Side-chain substitutions in a minibinder designed against Streptomyces Cse2

The starting design is a helical minibinder of 71 residues, modelled with its third helix lying against the CRISPR-associated protein Cse2 from Streptomyces. All structures here are predictions, and every binding outcome is inferred from them rather than measured.

Target sequence: MTAPDDTRITGEPAETPPQRAESLRSHDLFVTRVIAVCRNAGEQQALRRALGKPVNEVPARTHAVLLKSRQTEDDGPDLPLVPYEAGDKRPFYAVAALIAARPRAQRVDTGTPRDDEEDHSAPAADKGPGANRFRPTGTNLGESLALAVTRRDDAIKEKGAENRLHLMVRQDIEGLHRMLPSVVRLVSGAGVHVDYARLLRDLRAWPTYRDDVVTRWLESYYRTLGAEREKAKAVTDR

Starting binder sequence: MDELEARVRRAVDRSPSAEEAKAAADRITAEERERLERSGEYTPDDLYDFDFFMLVFIRILVATYRKRRRR

The two are predicted to dock like this:
């Protein structure tokens, strides 16, 4: 974490470390737009009704909310939240439903999923400019589960969290989608913010790149658990 | 990636129709995608993120083109 990590010679501004916005920008756009839609109670309920359902089983109103053209930004074009061109729509529907199912207070705080890691040198920071501009950043679900284990107020047992993680990573996409509502509720109930943009990305990748996603979730779980325990020891030993 | 975005924007701006703008953007993207694959520096998972980033970028860019040209 010293000065050599700075990207002083790149075509980027020297002071910008590779950050979430560049690798997940398109996913963040979707999540931000879903949160904005959820300010309307009727639309929020329509999205919530998709929870746990495949696309062909959601109510018609859910489709209307996600496929209706809406202004993207002040001078931007009108586009649906879900890109028709993406092919598989299920990850978008699932993430929208997961967001809509959260209490309102939790829906407005999605902008800072990694605050807790000030200068933490997780492997997610391995995005040197030339080597890995597109490697996903953010907090994956394995990391979120580990954070949930280490929170005092919701002492979910380590073995239970590990068992859930191991069960999830063995699922095909259908099994994963069936588990997600309860896992997200567990993590959020422990006071851990879920990174929905990274979750969207991982769900999109799961059918084709499951082994890569699974490996990253498992690595993040154990690495984060160890790092949080080292932090807890340092505080206690004072 | 800023250079790729700029190349695509210029190609879209020069195009005489939305259909040609999309085709030009797709062609430039496909060329870069092949280059990234050949470099050996990116896993398939990394390239998956590239594909989605470009899909959304082009979607917005072509929709913006259409909005401007119909006024």
């Amino acid at each position: 974490m010293t000065a050599p990590d700075d990207t002083r010679i790149t075509g980027e501004p020297a002071e910008t470390p590779p950050q979430r916005a560049e690798s997940l920008r398109s996913h963040d756009l979707f999540v931000t737009r879903v949160i904005a839609v959820c300010r309307n109670a009727g639309e929020q309920q329509a999205l919530r009704r998709a929870l746990g359902k495949p696309v062909n089983e959601v109510p018609a109103r859910t489709h209307a909310v996600l496929l209706k053209s809406r202004q993207t930004e002040d001078d931007g074009p009108d586009l649906p939240l879900v890109p028709y061109e993406a092919g598989d729509k299920r990850p978008f529907y699932a993430v929208a439903a997961l967001i809509a199912a959260r209490p309102r207070a939790q829906r407005v705080d999605t902008g800072t999923p990694r605050d807790d890691e000030e200068d933490h040198s997780a492997p997610a920071a391995d995005k040197g400019p030339g080597a890995n501009r597109f490697r996903p950043t953010g907090t994956n679900l394995g990391e979120s589960l580990a954070l949930a284990v280490t929170r005092r107020d919701d002492a979910i047992k380590e073995k239970g969290a590990e068992n859930r993680l191991h069960l999830m990573v063995r699922q095909d996409i259908e099994g994963l989608h069936r588990m997600l509502p309860s896992v997200v509720r567990l993590v959020s109930g422990a006071g851990v913010h879920v990174d929905y943009a990274r979750l969207l990305r991982d769900l999109r990748a799961w059918p084709t790149y499951r082994d890569d996603v699974v490996t990253r979730w498992l690595e993040s779980y154990y690495r984060t658990l160890g790092a949080e325990r080292e932090k807890a020891k340092a505080v206690t030993d004072r | 990636m800023d250079e790729l975005e700029a190349r695509v924007r210029r190609a879209v701006d020069r195009s005489p129709s939305a259909e040609e703008a999309k085709a030009a953007a797709d062609r430039i993207t496909a060329e870069e995608r092949e280059r990234l694959e050949r470099s050996g520096e990116y896993t398939p998972d990394d390239l998956y993120d590239f594909d989605f980033f470009m899909l959304v970028f082009i979607r917005i860019l072509v929709a913006t083109y259409r909005k401007r040209r119909r006024r």

At the beginning of helix 3, binder Asp45, Asp46 and Asp49 pair with target arginines, and binder Tyr48 rests against target Arg204, Ala205 and Tyr209. Midway along, binder Phe52 sits among target Ser26, His27, Phe92 and Arg204. The far end of the helix follows a target loop running from Gly76 to Glu85. Each step alters the best design so far, called the template, and is compared with it.

1. Changing tyrosine 48 to phenylalanine in helix 3 makes predicted affinity rise sharply. The ring keeps its contacts with target Arg204, Ala205 and Tyr209 but gives up a hydrogen bond to the Arg204 backbone. The hydroxyl may cost more to bury than that bond repays, although the contacts do not explain so large a gain. Phe48 is carried forward.

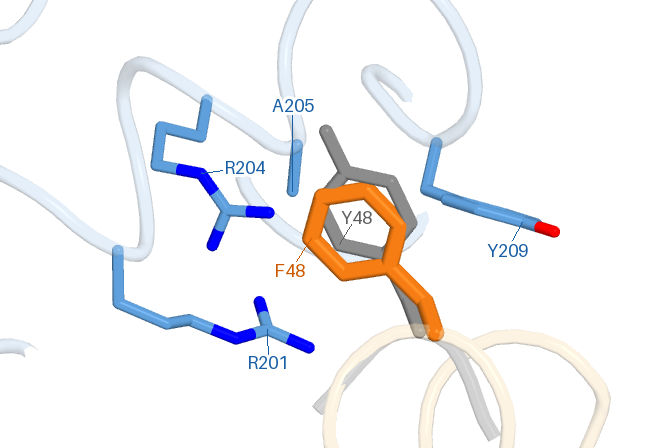
Tyrosine 48 to phenylalanine beside target Arg201, Arg204, Ala205 and Tyr209, with the old side chain gray, the new one orange and target residues blue. Dashes in these pictures mark polar contacts in a single prediction; the discussion ignores those that don't recur across predictions.

2. With arginine 59 changed to glutamate, further along helix 3, the binder is predicted to bind more tightly. The arginine forms a salt bridge with target Glu85 and hydrogen bonds to the backbone of target Pro80 and Val82, but lies near the like charge of target Arg33. Glutamate instead accepts backbone hydrogen bonds from target Tyr84 and Glu85, while binder Lys22 takes over the salt bridge. Relief of repulsion and a better fit to the loop may both contribute. Glu59 joins the template.

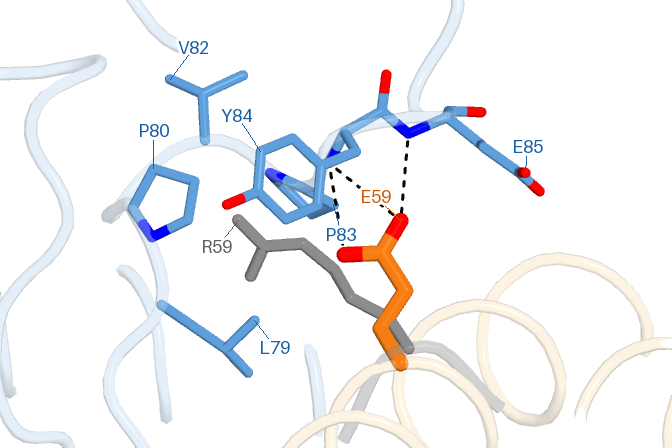
Arginine 59 to glutamate, with the target loop from Leu79 to Glu85.

3. This step combines glutamate 5 to proline in helix 1 with phenylalanine 53 to glutamine in helix 3, and predicted affinity is essentially unchanged. Position 5 loses its salt bridge to target Arg25. Position 53 trades contact with target Glu22 and Arg25 for hydrogen bonds to target Ser23 and Ser26, and the binder shifts its seat. The new bonds may offset the losses. The template is retained.

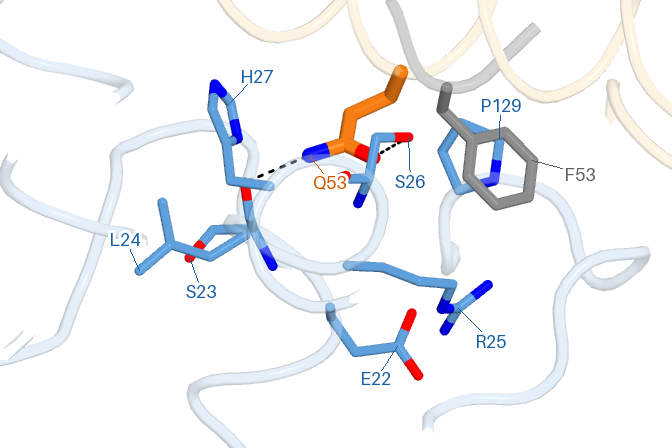
Phenylalanine 53 to glutamine, with target residues Glu22 to His27 and Pro129.

4. The predicted effect of phenylalanine 50 to methionine together with leucine 55 to methionine, both in helix 3, is neutral. Met50 still meets target Phe134, and Met55 keeps target Pro83 and Glu85 while also reaching Ala86. A flexible nonpolar side chain seems an adequate replacement at these sites, but neither substitution is kept.

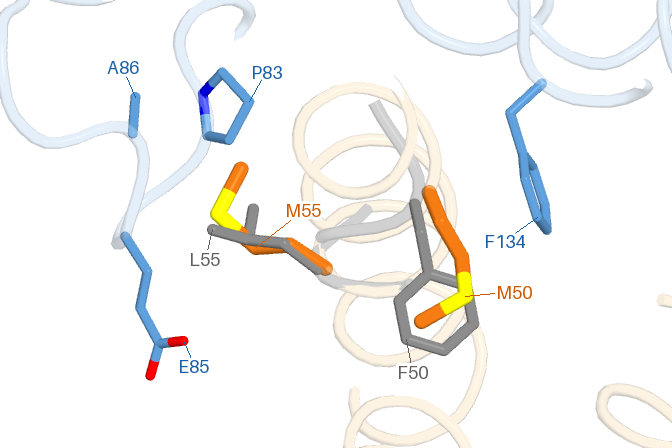
Leucine 55 to methionine and phenylalanine 50 to methionine, with target Pro83, Glu85, Ala86 and Phe134.

5. Glutamate 5 to glutamine, paired with lysine 22 to glutamate in helix 2, is computed to be strongly unfavorable. In the template these residues form salt bridges with target Arg25 and Glu85, respectively. The variant cannot be placed reliably on the target, so its contacts are unknown. Because step 3 tolerates a change at position 5, suspicion falls on repulsion between binder Glu22 and target Glu85, though that substitution is not isolated. Both are discarded.

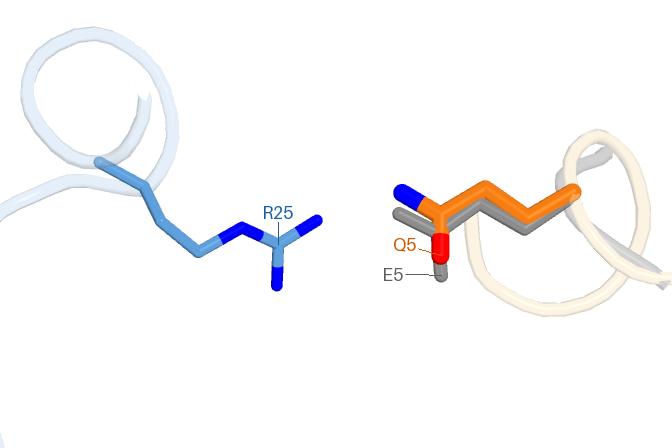
Glutamate 5 to glutamine near target Arg25, with the variant superimposed on the template's pose.

6. Changing proline 44 to methionine, at the start of helix 3, leaves predicted affinity about level. Methionine preserves the contact with target Tyr209 and adds a backbone hydrogen bond to it, but the binder moves and its Asp45 loses touch with that tyrosine. The exchange appears even, and Pro44 stays.

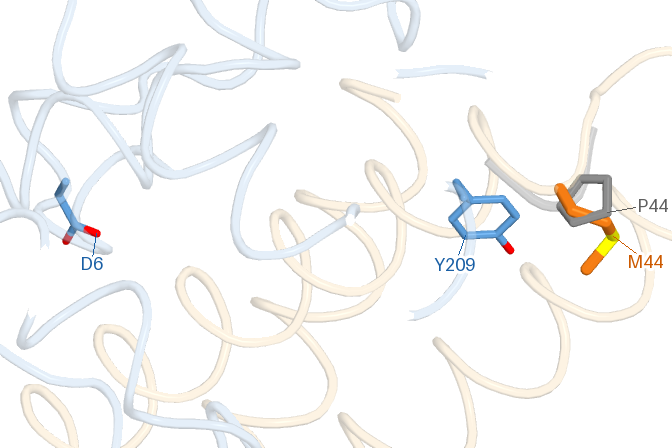
Proline 44 to methionine, with target Asp6 and Tyr209.

7. When methionine 1 to lysine, at the amino terminus, accompanies phenylalanine 48 to glutamate, predicted affinity falls. Met1 lies against target Arg133 and Phe134, whereas Lys1 offers only a backbone hydrogen bond to Arg133. Glu48 retains target Tyr209 but no longer rests on Arg204 or Ala205. Both sites give up nonpolar contact, a plausible cause that this step cannot divide between them. The template stands.

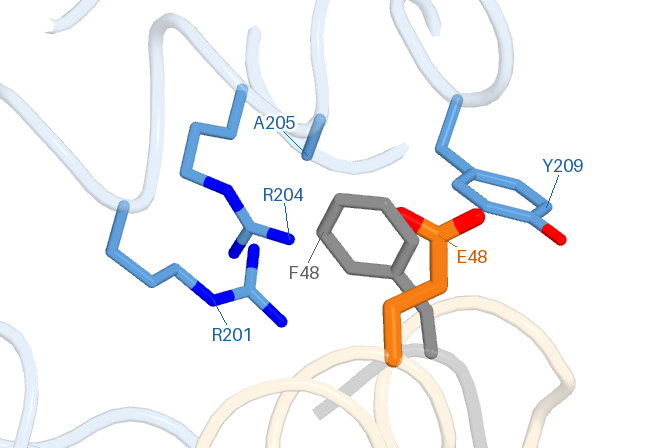
Phenylalanine 48 to glutamate, with target Arg201, Arg204, Ala205 and Tyr209.

8. Arginine 7 to glutamate, in helix 1, is computed to be neutral. Neither side chain makes a lasting contact with the target, which probably explains why reversing the charge matters so little. The substitution is not adopted.

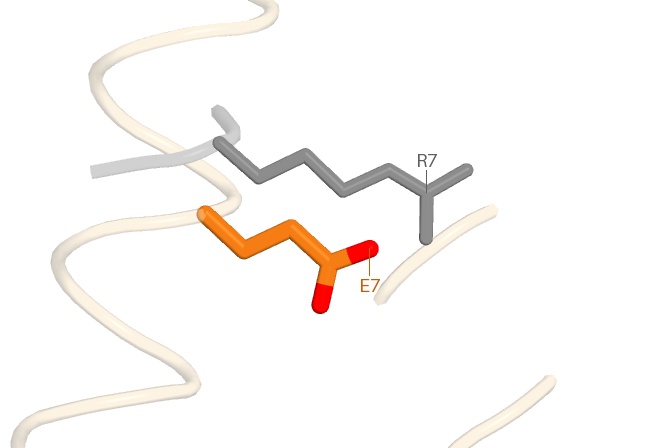
Arginine 7 to glutamate, with no target residue near enough to be drawn.

9. Carrying leucine 55 to methionine alone, the binder is predicted to bind about as tightly as the template. Either side chain lies against target Pro83 and Glu85. As in step 4, they appear interchangeable on this part of the loop, and Leu55 remains.

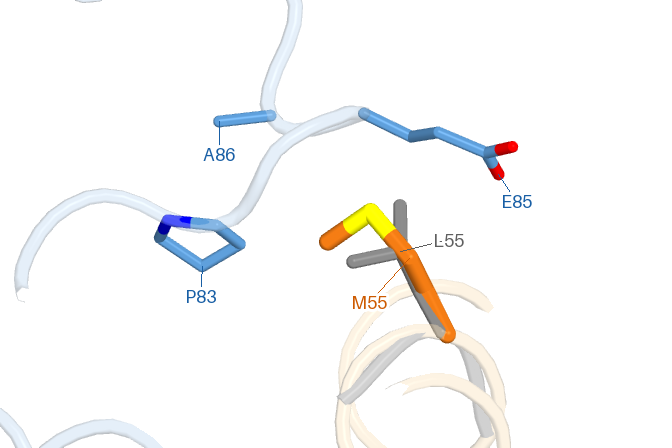
Leucine 55 to methionine, with target Pro83, Glu85 and Ala86.

10. For phenylalanine 48 to glutamate alone, the predicted effect is negative. Glutamate gains a salt bridge to target Arg204 but forfeits the ring's close fit against Arg204, Ala205 and Tyr209. This patch seems to value a broad nonpolar face over a complementary charge. The substitution is thus unfavorable even without the Lys1 of step 7, and Phe48 is retained.

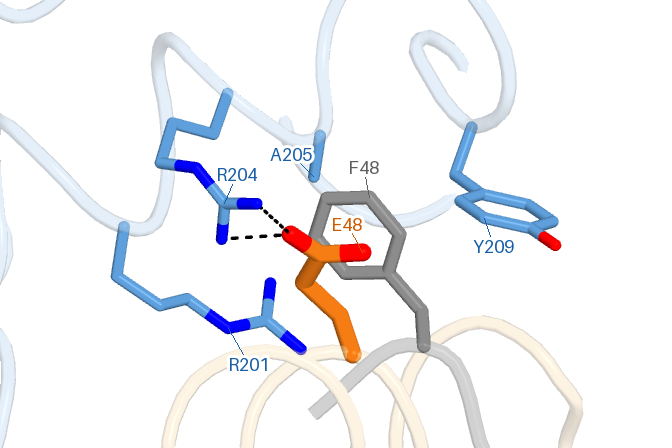
Phenylalanine 48 to glutamate as a single substitution, beside target Arg201, Arg204, Ala205 and Tyr209.

11. With aspartate 45 to leucine and threonine 64 to leucine, toward opposite ends of helix 3, predicted affinity rises. Asp45 forms salt bridges with target Arg201 and Arg216 but sits near the like charge of target Asp212. Leu45 gives up those bridges and nestles against target Arg201, Tyr209 and Asp212 without the repulsion. Thr64 only grazes target Pro77, whereas Leu64 covers both Gly76 and Pro77. Better nonpolar contact at either end could account for the gain, and both leucines enter the template.

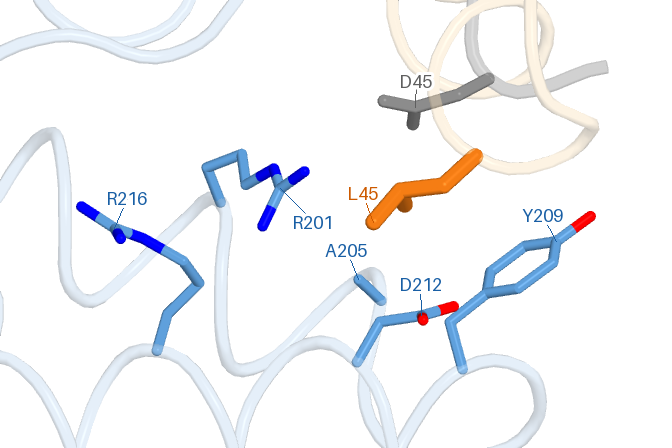
Aspartate 45 to leucine, with target Arg201, Ala205, Tyr209, Asp212 and Arg216.

12. Changing glutamate 59 to glutamine makes little difference to predicted affinity. Glutamine keeps the hydrogen bond to the backbone of target Tyr84. It loses the one to target Glu85, and binder Lys22 loses its salt bridge, but the repulsion between position 59 and Glu85 also disappears. A negative charge therefore seems unnecessary for the gain in step 2. The template keeps Glu59.

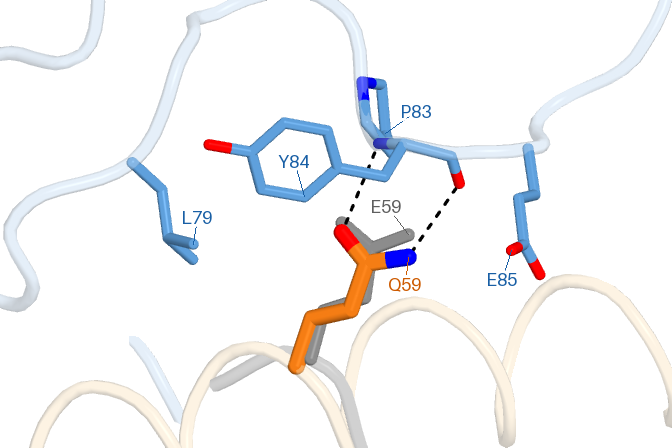
Glutamate 59 to glutamine, with target Leu79, Pro83, Tyr84 and Glu85.

13. Glutamate 59 to glutamine combined with leucine 64 to glutamate has a neutral predicted effect. Gln59 again bonds to the backbone of target Tyr84, while Glu64 holds the contact with target Pro77 and lets go of Gly76. Position 64 may be exposed enough for a charge to stay in water. Neither substitution is carried forward.

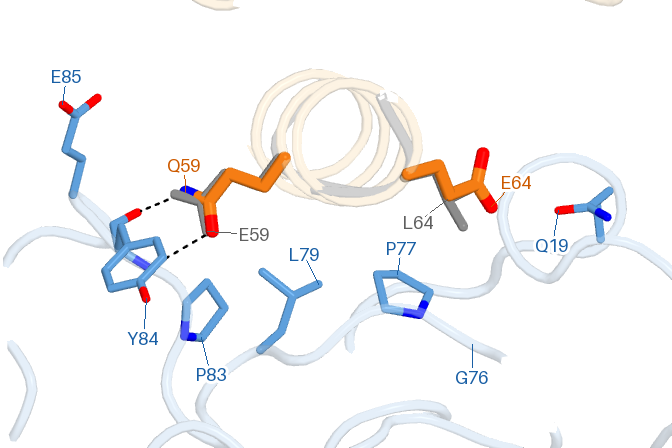
Glutamate 59 to glutamine and leucine 64 to glutamate, with target residues including Gly76, Pro77, Pro83, Tyr84 and Glu85.

14. Predicted affinity holds steady on changing leucine 64 to aspartate. The shorter side chain still touches target Pro77, though not Gly76, and elsewhere binder Glu5 switches from target Arg133 to Arg25. Leu64 stays, but its apparent dispensability suggests that Leu45 supplies more of the gain in step 11.

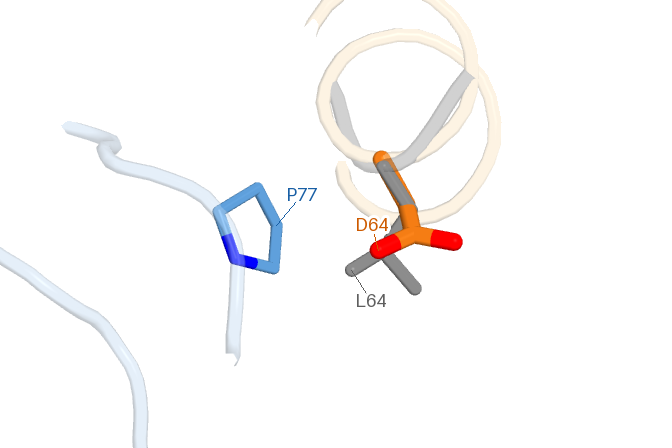
Leucine 64 to aspartate beside target Pro77, with the template superimposed on the variant's pose.

15. The substitution of glutamate 5 to leucine is computed to be neither favorable nor unfavorable. A salt bridge to target Arg133 gives way to a glancing contact with the same residue. In agreement with step 3, an ion pair from this position seems to add little, perhaps because water competes for it. The template is unchanged.

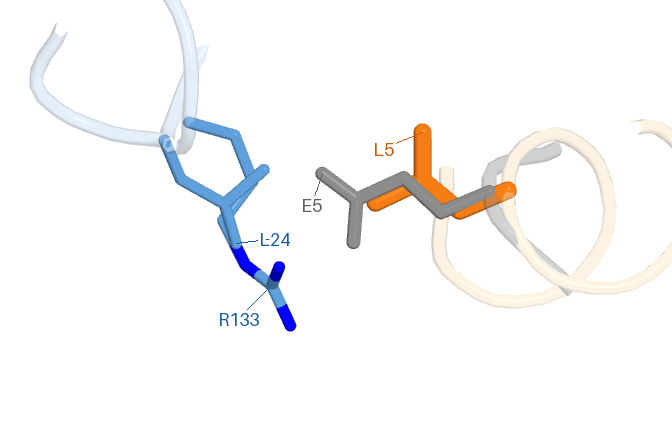
Glutamate 5 to leucine, with target Leu24 and Arg133.

16. With alanine 63 changed to lysine, late in helix 3, the binder is predicted to bind more weakly. The alanine methyl group fits against target Pro77 and Leu79. Lysine keeps only Leu79, and binder Glu59 loses its hydrogen bond to the backbone of target Glu85. A long, charged side chain probably disturbs the close approach of helix and loop. Ala63 is kept.

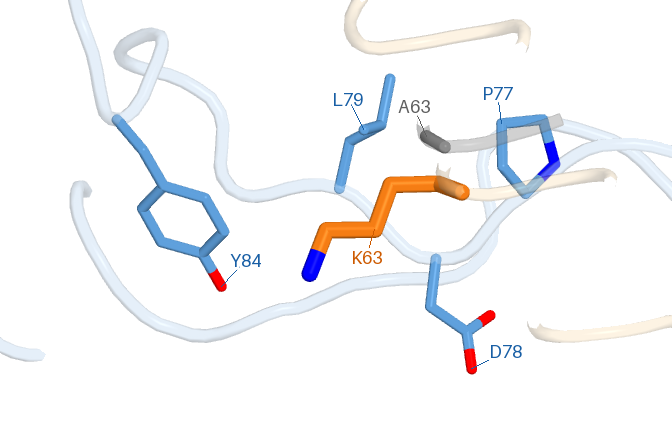
Alanine 63 to lysine, with target Pro77, Asp78, Leu79 and Tyr84.

17. Changing glutamate 41 to aspartate, in the loop before helix 3, leaves predicted affinity much as it is. Both residues merely brush target Arg135, so shortening the side chain at constant charge presumably has little to disturb. The substitution is not adopted.

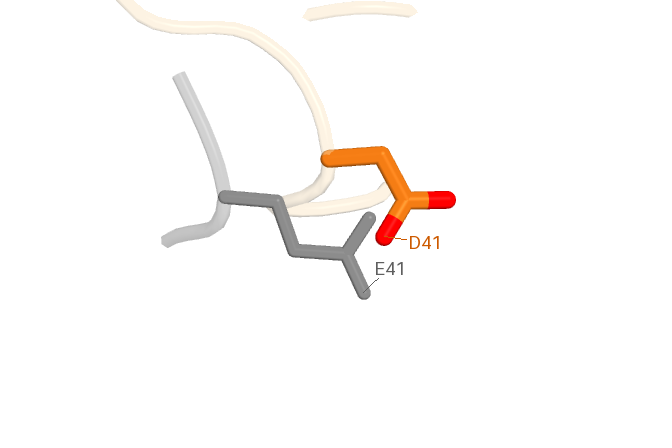
Glutamate 41 to aspartate, with no target residue close enough to be shown.

The best design overall is the template formed in step 11. It carries Leu45, Phe48, Glu59 and Leu64, has a confidently modelled interface, and is predicted to bind far more tightly than the starting design.

Final binder sequence: MDELEARVRRAVDRSPSAEEAKAAADRITAEERERLERSGEYTPLDLFDFDFFMLVFIEILVALYRKRRRR

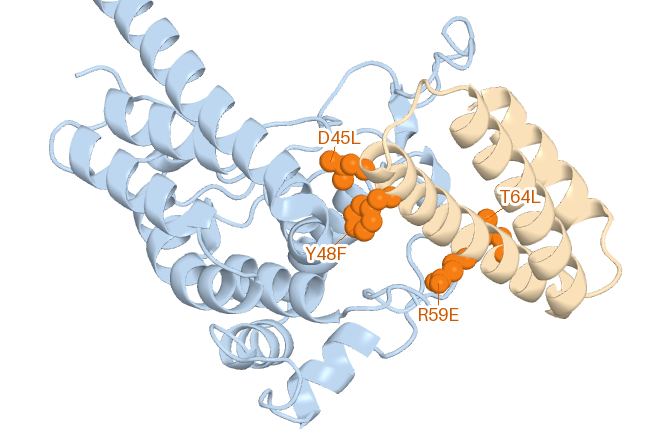
The whole final complex, with the target pale blue, the binder pale orange and the side chains that differ from the start as orange spheres.

Against this surface of Cse2, the predictions favor a largely nonpolar face on helix 3, even opposite charged target residues. Binder position 48 does best with phenylalanine against target Arg204, Ala205 and Tyr209, and leucine appears preferable to aspartate at neighboring position 45. Binder Phe52, Val56 and Ile60 continue this face and Asp49 pairs with target Arg201, although none of these is varied. Along the target loop, the predictions favor glutamate or glutamine at binder position 59, bonded to the backbone of target Tyr84, and a small residue such as alanine at 63. Binder positions 5, 7, 41, 44, 50, 53, 55 and 64 show room for variation. The predictions argue against a hydroxyl or an acid at 48, arginine at 59, lysine at 63 and, less certainly, an acid at 22 facing target Glu85.